Side-chain replacements in a minibinder against a type I restriction endonuclease

The target is a type I restriction endonuclease from Bacillota, possibly a single domain of it.

Target sequence: MFPNTSSGDKFIGDFITPKRGKNLLSKNAILGDVPVVAGGLEPSTYHNVSNTQAPVLAISASGANAGYVSLWNTPIWSSDSSYIDSSMTNDVYFWYVLLKKRQTEIFDTQTGSAQPHIYPQHIATMPITNISNDDISTFTNTVTPIFERIGHNKAENIRLSALRDTLLPKLMSGELDVSDIDL

Starting binder sequence: SERKFKKLQKAFYRFADEVDKATGNDERLEQRFNKAFLRFLRELKRASPEEEEEPFERYFRDMERIAGEASPEVAEIVKKYIKEFEKIEGQ

This is the structural model for those sequences.
């Protein structure tokens, strides 16, 4: 069981603050395999370049789902979102579990009634129990094998979905010979 | 005081956003302002109601020092938000 992480004298920002992503205009997007993570629950598009290193967690920055926490085991382009990635810490999985456990609390801190927002500072000013860096590292080491197995399964599902999305239209149109399929 | 803390946090979020826009996401500067604000919040939590003035004064000095090492544009933003923090202090 994850300990109570909302009490004590420390804030998350004493350990880490998410980095702001960079907006990607649709005219500048070049189709590729890199998910573009913005304000929604799913990637807004796919790009050919990343601005993060996996594993990476993302926090949607605006819209009805501002504050939504997602975990990615491949590089992403963080757009209208903020992120904590492996270039920033060895403990991405710890921060993901902590923030995901507190997902409702994050949603409750949204600012702006017409267009909700979550900035990195919303995360940085969240209280956290007096936890040591050694405890964080121990947790990370304990859960890493589990998250790596989950990430492996997700990558395979992404490849299968891409195959479905490429081949299925050709099958429906009659353009595909099954002898052309190379798995 | 929980209401006062929320007002301080909201003012800080707007401050941080304006600084980010003015500096083009200067991460080192952002970290310095974040660290000063987090120290300030801890000091307010520890202070008795009669002694809240010292944490505010220290925070304003920190903001001005950091701005002085940055740019005139950041200094103007800091002056704007010190006035807002002073209004919240008086509540």
């Amino acid at each position: 069981m994850f300990p109570n992480t909302s009490s004590g004298d420390k804030f998350i920002g004493d350990f880490i603050t998410p980095k702001r992503g960079k907006n990607l205009l649709s005219k500048n997007a070049i189709l590729g395999d890199v998910p573009v993570v913005a304000g929604g629950l799913e990637p807004s598009t796919y790009h050919n370049v990343s601005n993060t290193q996996a594993p990476v967690l993302a926090i949607s920055a605006s819209g009805a789902n501002a504050g939504y926490v997602s975990l990615w085991n491949t590089p992403i382009w963080s757009s209208d979102s903020s992120y904590i990635d492996s270039s920033m810490t060895n403990d991405v999985y710890f921060w993901y579990v902590l923030l995901k456990k507190r997902q409702t609390e994050i949603f409750d801190t949204q600012t702006g009634s017409a267009q909700p927002h979550i900035y990195p500072q919303h995360i940085a000013t969240m209280p956290i129990t007096n936890i040591s860096n050694d405890d964080i590292s121990t947790f990370t080491n304990t859960v890493t094998p589990i998250f790596e197995r989950i990430g492996h399964n997700k990558a395979e599902n992404i490849r299968l979905s891409a195959l479905r999305d490429t081949l299925l239209p050709k099958l429906m149109s009659g353009e595909l010979d099954v002898s052309d399929i190379d798995l | 005081s929980e209401r006062k803390f929320k007002k301080l946090q909201k003012a800080f979020y707007r401050f941080a956003d304006e600084v980010d826009k003015a500096t083009g996401n200067d991460e080192r500067l952002e970290q310095r302002f974040n660290k000063a604000f987090l120290r300030f919040l801890r000091e307010l939590k520890r202070a008795s109601p009669e002694e809240e003035e010292e944490p505010f004064e220290r925070y304003f000095r920190d903001m001005e020092r950091i701005a002085g090492e940055a740019s005139p544009e950041v200094a103007e933003i800091v002056k704007k938000y010190i006035k807002e923090f002073e209004k919240i202090e008086g509540q």

All structures and outcomes here are computed predictions, and none has been tested in the laboratory.

1. The starting design is the first reference for comparison. What does D20Y, in the binder's first helix, do to it? Prediction: the modelled interaction gets much stronger, and this variant becomes the reference. Binder Asp20 lies against target Arg20 and forms a salt bridge with it. Tyrosine keeps the contact without the charge pairing, while binder Glu27 loses its bridge to target Lys19. An aromatic ring may suit the arginine's flat guanidinium group and long stem better than a short carboxylate does.

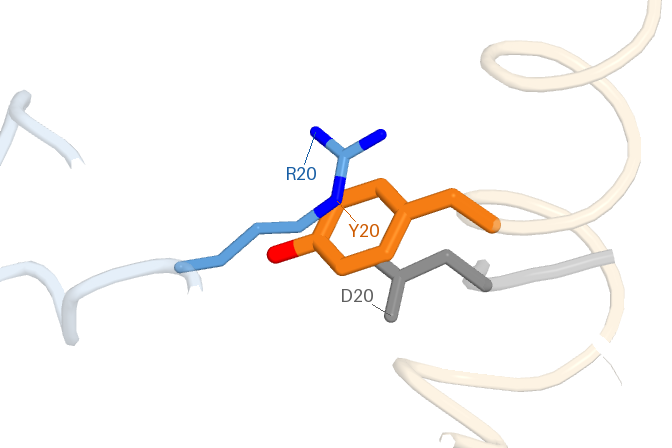
D20Y beside target Arg20, with the old side chain in gray, the new one in orange and the target in blue. Dashes in these pictures mark polar contacts in a single prediction; only those that persist from model to model count as bonds in the text.

2. What happens when E30Q removes a charge from the binder's second helix? Prediction: the variant is a poorer predicted binder, so the reference stays. Glu30 forms a salt bridge with target Arg20 and a hydrogen bond with target Gln121, whereas glutamine only grazes Gln121. Binder Asp17 picks up a bridge to Arg20, apparently too little to make up for those losses.

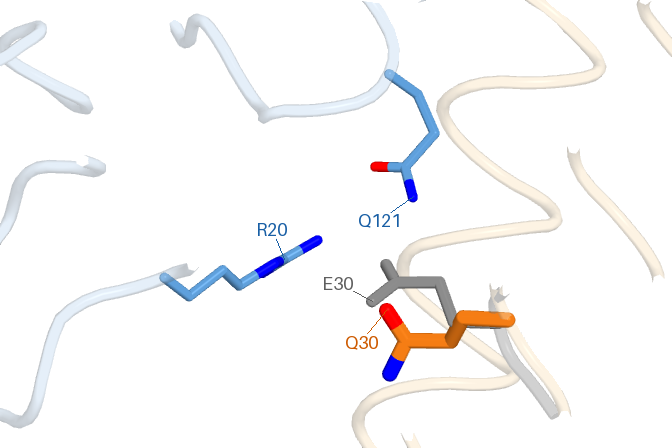
E30Q with target Arg20 and Gln121.

3. How does the binder fare when Y20A trims the ring to a methyl group? Prediction: the modelled interaction gets weaker, and Tyr20 is kept. Alanine still touches target Arg20, binder Asn25 joins it there, and binder Glu27 regains its bridge to target Lys19. These additions seem not to replace the broad surface of the ring.

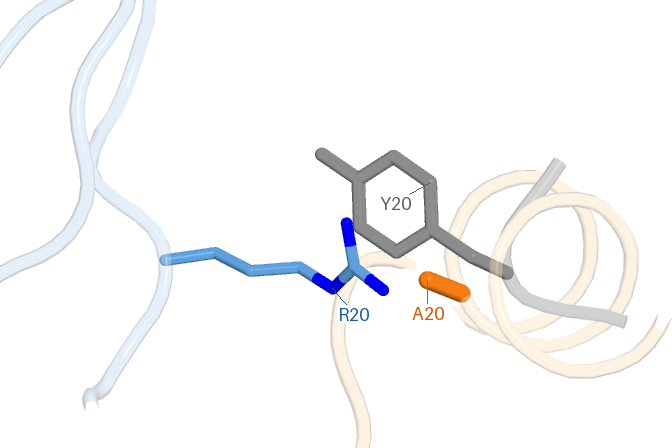
Y20A beside target Arg20.

4. What follows from L38S, which puts a small polar residue in the second helix? Prediction: this is a much poorer predicted binder and is dropped. Leu38 rests against target Phe11, Gly13 and Thr125. The serine variant cannot be placed reliably on the target, which suggests that this nonpolar contact anchors the binder.

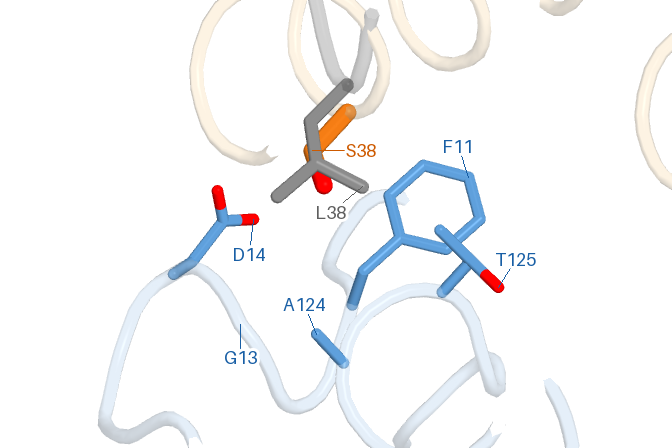
L38S among target Phe11, Gly13, Asp14, Ala124 and Thr125.

5. What do D17M and Y20E do together in the first helix? Prediction: the modelled interaction gets far weaker, and neither is kept. Methionine stays against target Tyr119 but lacks Asp17's hydrogen bond to it. Glu20 trades the ring's packing for a salt bridge with target Arg20. Binder Phe12 also leaves target Thr125, and binder Asn34 loses its hydrogen bond to target Gln121. The cost cannot be assigned to either replacement alone.

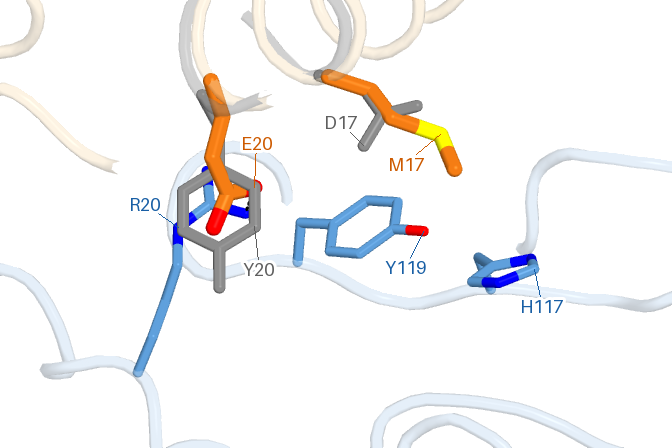
D17M and Y20E with target Arg20, His117 and Tyr119.

6. What is the effect of an aromatic ring at binder position 30, through E30Y? Prediction: a much poorer predicted binder results, and Glu30 stays. Tyrosine hydrogen-bonds to target Arg20 and leans on target Gln121, but the salt bridge goes, as do the hydrogen bonds to Gln121 from binder positions 30 and 34. Taken with E30Q, this points to a preference for a carboxylate here.

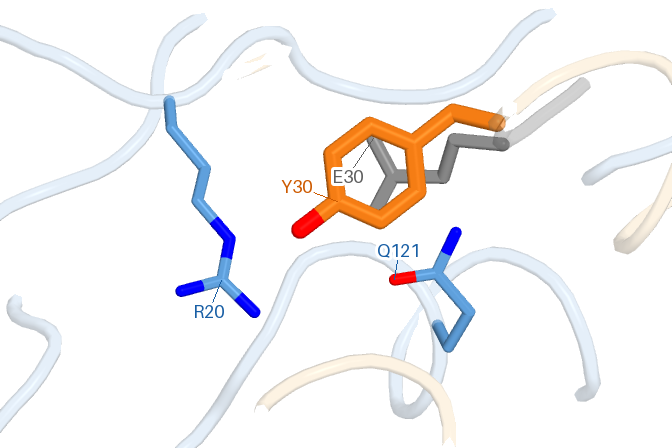
E30Y with target Arg20 and Gln121.

7. How does A16E in the first helix combine with R42K in the second? Prediction: the modelled interaction gets much weaker, and both are discarded. In the reference, Ala16 sits against target Gln121, while Arg42 touches target Asp9 and forms a salt bridge with target Asp14. The variant has no dependable bound arrangement, so its contacts cannot show which replacement is responsible.

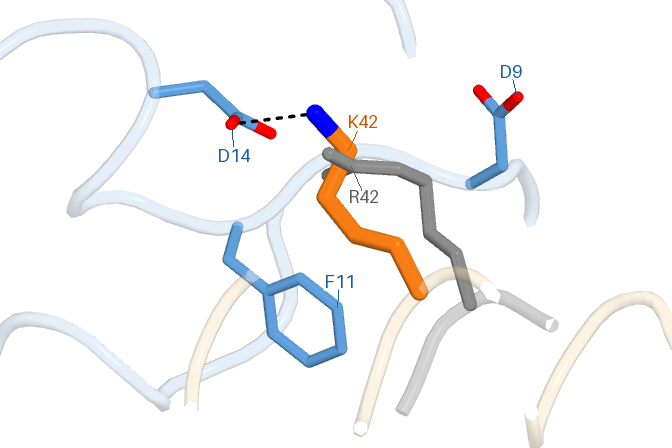
R42K with target Asp9, Phe11 and Asp14.

8. What if Y20S offers a hydroxyl without the ring? Prediction: the variant is a far poorer predicted binder, and the reference holds. Serine hardly reaches target Arg20. Binder Asn34 loses its bond to target Gln121, and binder Arg42 its contact with target Asp9. Tyrosine's advantage therefore probably depends on its size and aromatic surface.

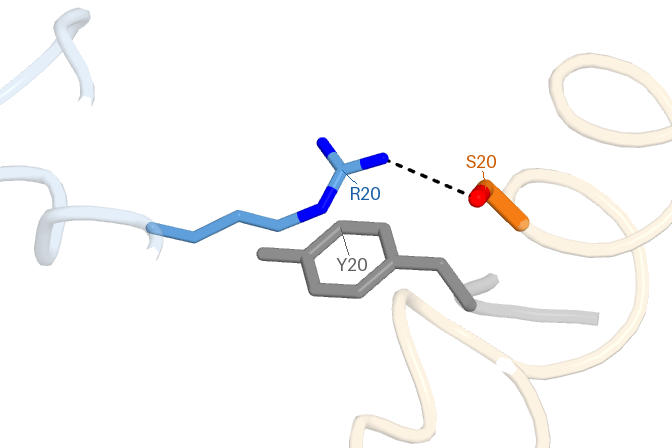
Y20S beside target Arg20.

9. What comes of removing a hydroxyl from the first helix with Y13F? Prediction: the modelled interaction is essentially unchanged, and the reference keeps Tyr13. Phenylalanine preserves the packing against target Gln121 and His122 but cannot hydrogen-bond to target Thr125. That bond appears to bring little net benefit.

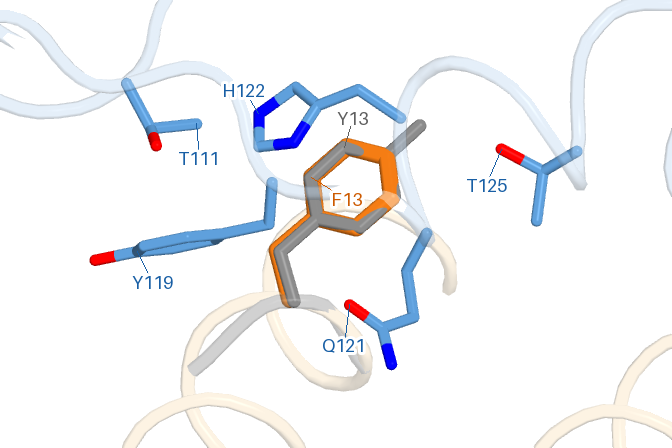
Y13F with target Thr111, Tyr119, Gln121, His122 and Thr125.

10. How does a small nonpolar residue serve in the second helix, with L38A? Prediction: the modelled interaction gets far weaker, so Leu38 remains. As with serine, no trustworthy placement emerges once the leucine over target Phe11, Gly13 and Thr125 is gone. The shared problem is likely the loss of bulk, since alanine adds no polarity.

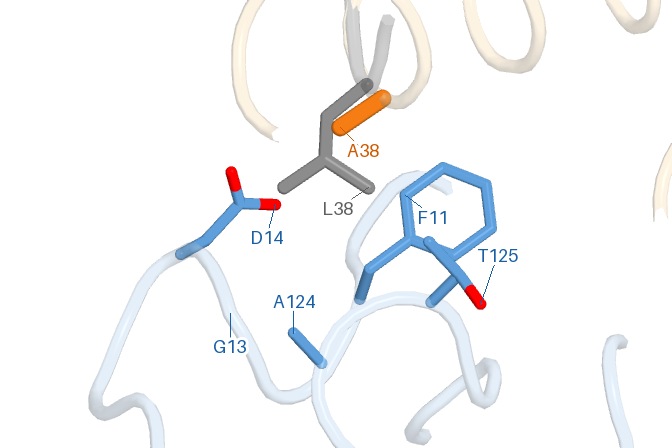
L38A among target Phe11, Gly13, Asp14, Ala124 and Thr125.

11. One turn along the same helix, what does L41V do? Prediction: it gives a much poorer predicted binder and is set aside. Both leucine and valine contact target Phe11, and binder Glu27 even gains a contact with target Lys19. The contacts do not explain the drop, though the shorter, beta-branched valine may fit the ring or the helix less well.

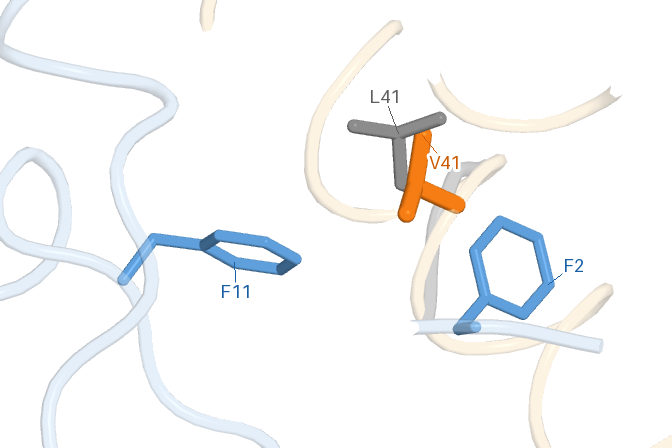
L41V with target Phe2 and Phe11.

12. What happens when F12Y adds a hydroxyl in the first helix? Prediction: the modelled interaction gets much weaker, and Phe12 is retained. Phenylalanine spans target Gln121 and Thr125, whereas tyrosine keeps only Gln121, to which binder Asn34 no longer hydrogen-bonds. The hydroxyl may push the ring out of a close fit.

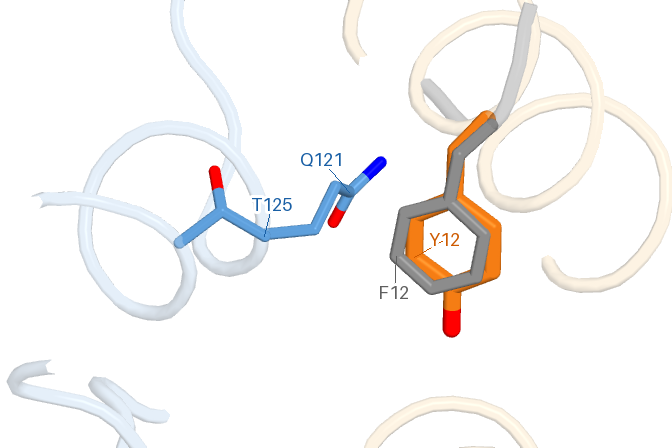
F12Y with target Gln121 and Thr125.

13. How does Y13I, exchanging a ring for a branched aliphatic side chain, turn out? Prediction: the variant is a better predicted binder and becomes the reference. Isoleucine keeps the packing against target Gln121 and His122 and gives up the hydrogen bond to target Thr125, which binder Gln9 now supplies. The salt bridge to target Arg20 passes from binder Glu30 to Asp17. Since Y13F is neutral, the gain plausibly comes from the smaller shape letting neighbors settle differently.

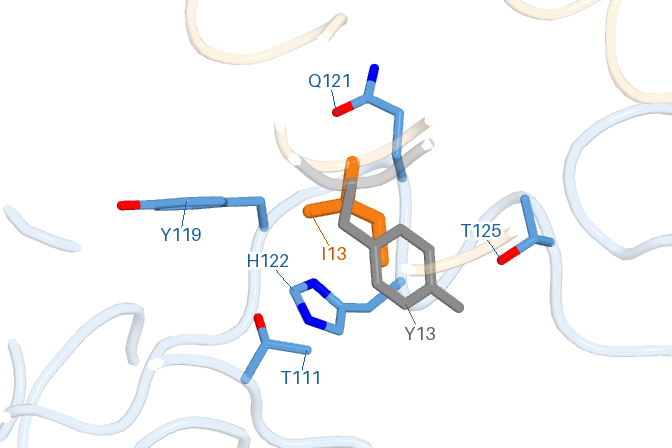
Y13I with target Thr111, Tyr119, Gln121, His122 and Thr125.

14. What results from Q9R in the first helix together with E76R in the fourth? Prediction: the modelled interaction gets stronger, and both enter the reference. Arg9 keeps glutamine's hydrogen bond to target Thr125, packs against that residue and adds a bond to the backbone of target His122. Binder Lys45 loses its bond to the backbone of target Gly8. Position 76 has no lasting target contact before or after, so Arg9 is the likelier contributor, but no variant separates the two.

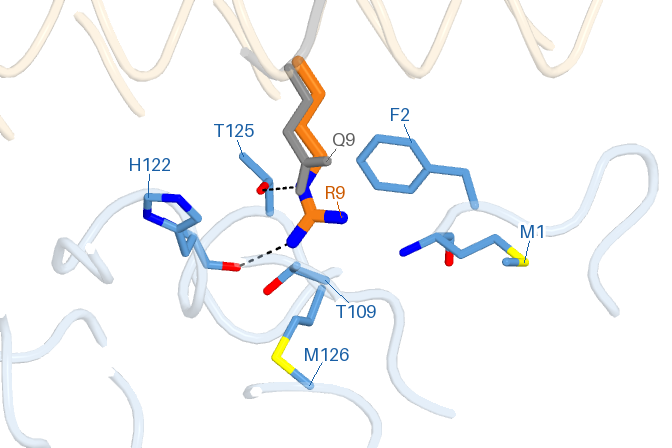
Q9R with nearby target residues, including His122 and Thr125.

15. With Arg9 present, what does restoring tyrosine through I13Y do? Prediction: this is a far poorer predicted binder, and Ile13 stays. Tyrosine still meets target Gln121 and His122, adds target Thr111 and hydrogen-bonds to target Thr125. However, binder Arg9 loses its bond to the His122 backbone, and binder Asp17 its bridge to target Arg20. The ring seems to gain contacts at its neighbors' expense.

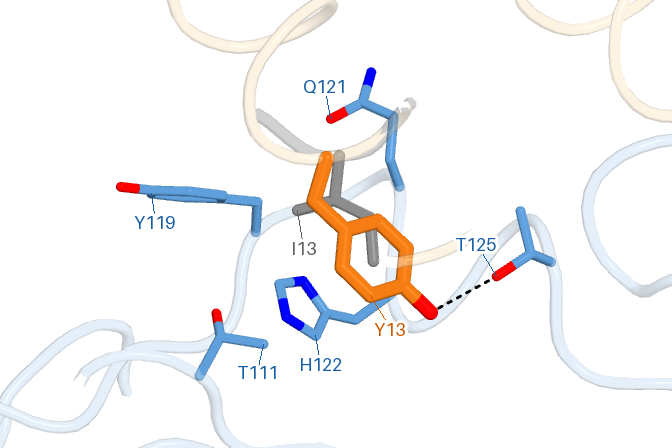
I13Y with target Thr111, Tyr119, Gln121, His122 and Thr125.

16. What does a larger side chain, A16Y, bring to the first helix? Prediction: the modelled interaction gets far weaker, leaving the reference as it is. Tyrosine lies against target Gln121 as alanine does, but binder Asn34 loses its hydrogen bond to that residue. Crowding around the glutamine is a reasonable explanation.

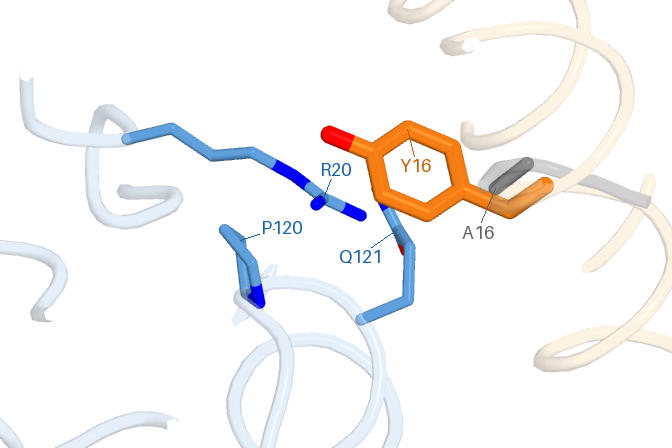
A16Y with target Arg20, Pro120 and Gln121.

17. How does A16E behave as a single replacement? Prediction: the variant is a much poorer predicted binder, and Ala16 is kept. Glutamate also maintains the contact with target Gln121 while the bond from binder Asn34 disappears. An aromatic and an acidic residue give the same pattern, suggesting that size is the trouble.

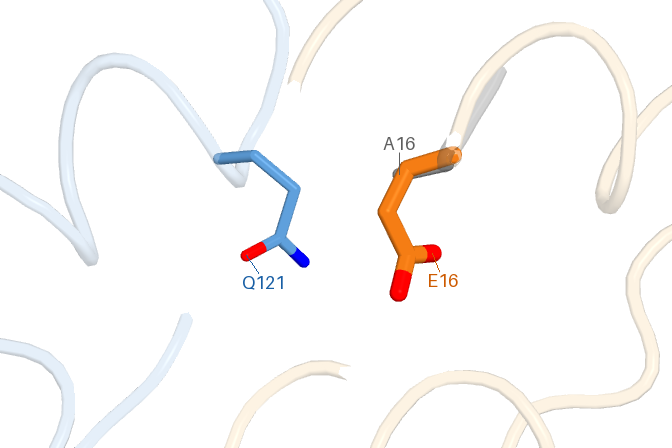
A16E beside target Gln121.

The best design overall is variant 14, which carries Q9R, Y13I, D20Y and E76R. It is a far better predicted binder than the start, and its interface is modelled with confidence.

Final sequence: SERKFKKLRKAFIRFADEVYKATGNDERLEQRFNKAFLRFLRELKRASPEEEEEPFERYFRDMERIAGEASPEVARIVKKYIKEFEKIEGQ

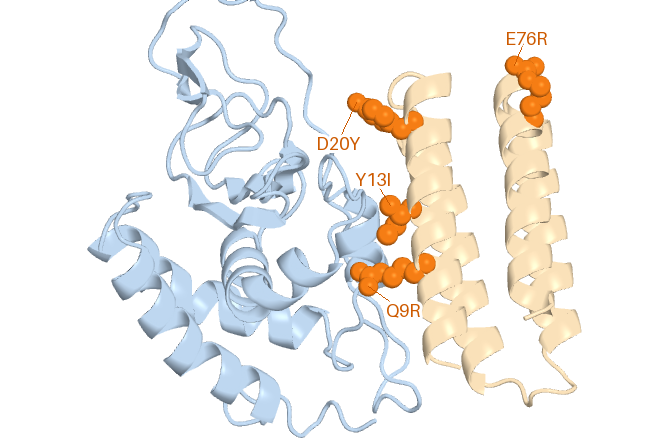
The final complex, with the target in pale blue, the binder in pale orange and the side chains that differ from the start as orange spheres.

The predictions favor a binder whose first two helices fit closely around target Gln121, His122 and Thr125. That means phenylalanine at binder position 12, a compact isoleucine at 13 and a small alanine at 16, with Glu30 and Asn34 hydrogen-bonding to Gln121. Binder Arg9 reaches the His122 backbone, although its benefit is seen only alongside E76R.

Over target Phe11, the predictions favor full-sized leucines at binder positions 38 and 41, and against target Arg20 they favor tyrosine at binder position 20. Salt bridges complete the modelled interface, joining binder Asp17, Glu27, Arg42 and Arg46 to target Arg20, Lys19, Asp14 and Asp9 respectively, though none of these binder residues is varied alone.

In the binder, the predictions disfavor shrinking either leucine, enlarging Ala16, adding a hydroxyl to Phe12, removing the charge of Glu30, placing small or acidic residues at position 20, and returning tyrosine to position 13 beside Arg9. An extra hydrogen bond or salt bridge appears to be a poor trade when it costs close packing or disturbs a neighbor.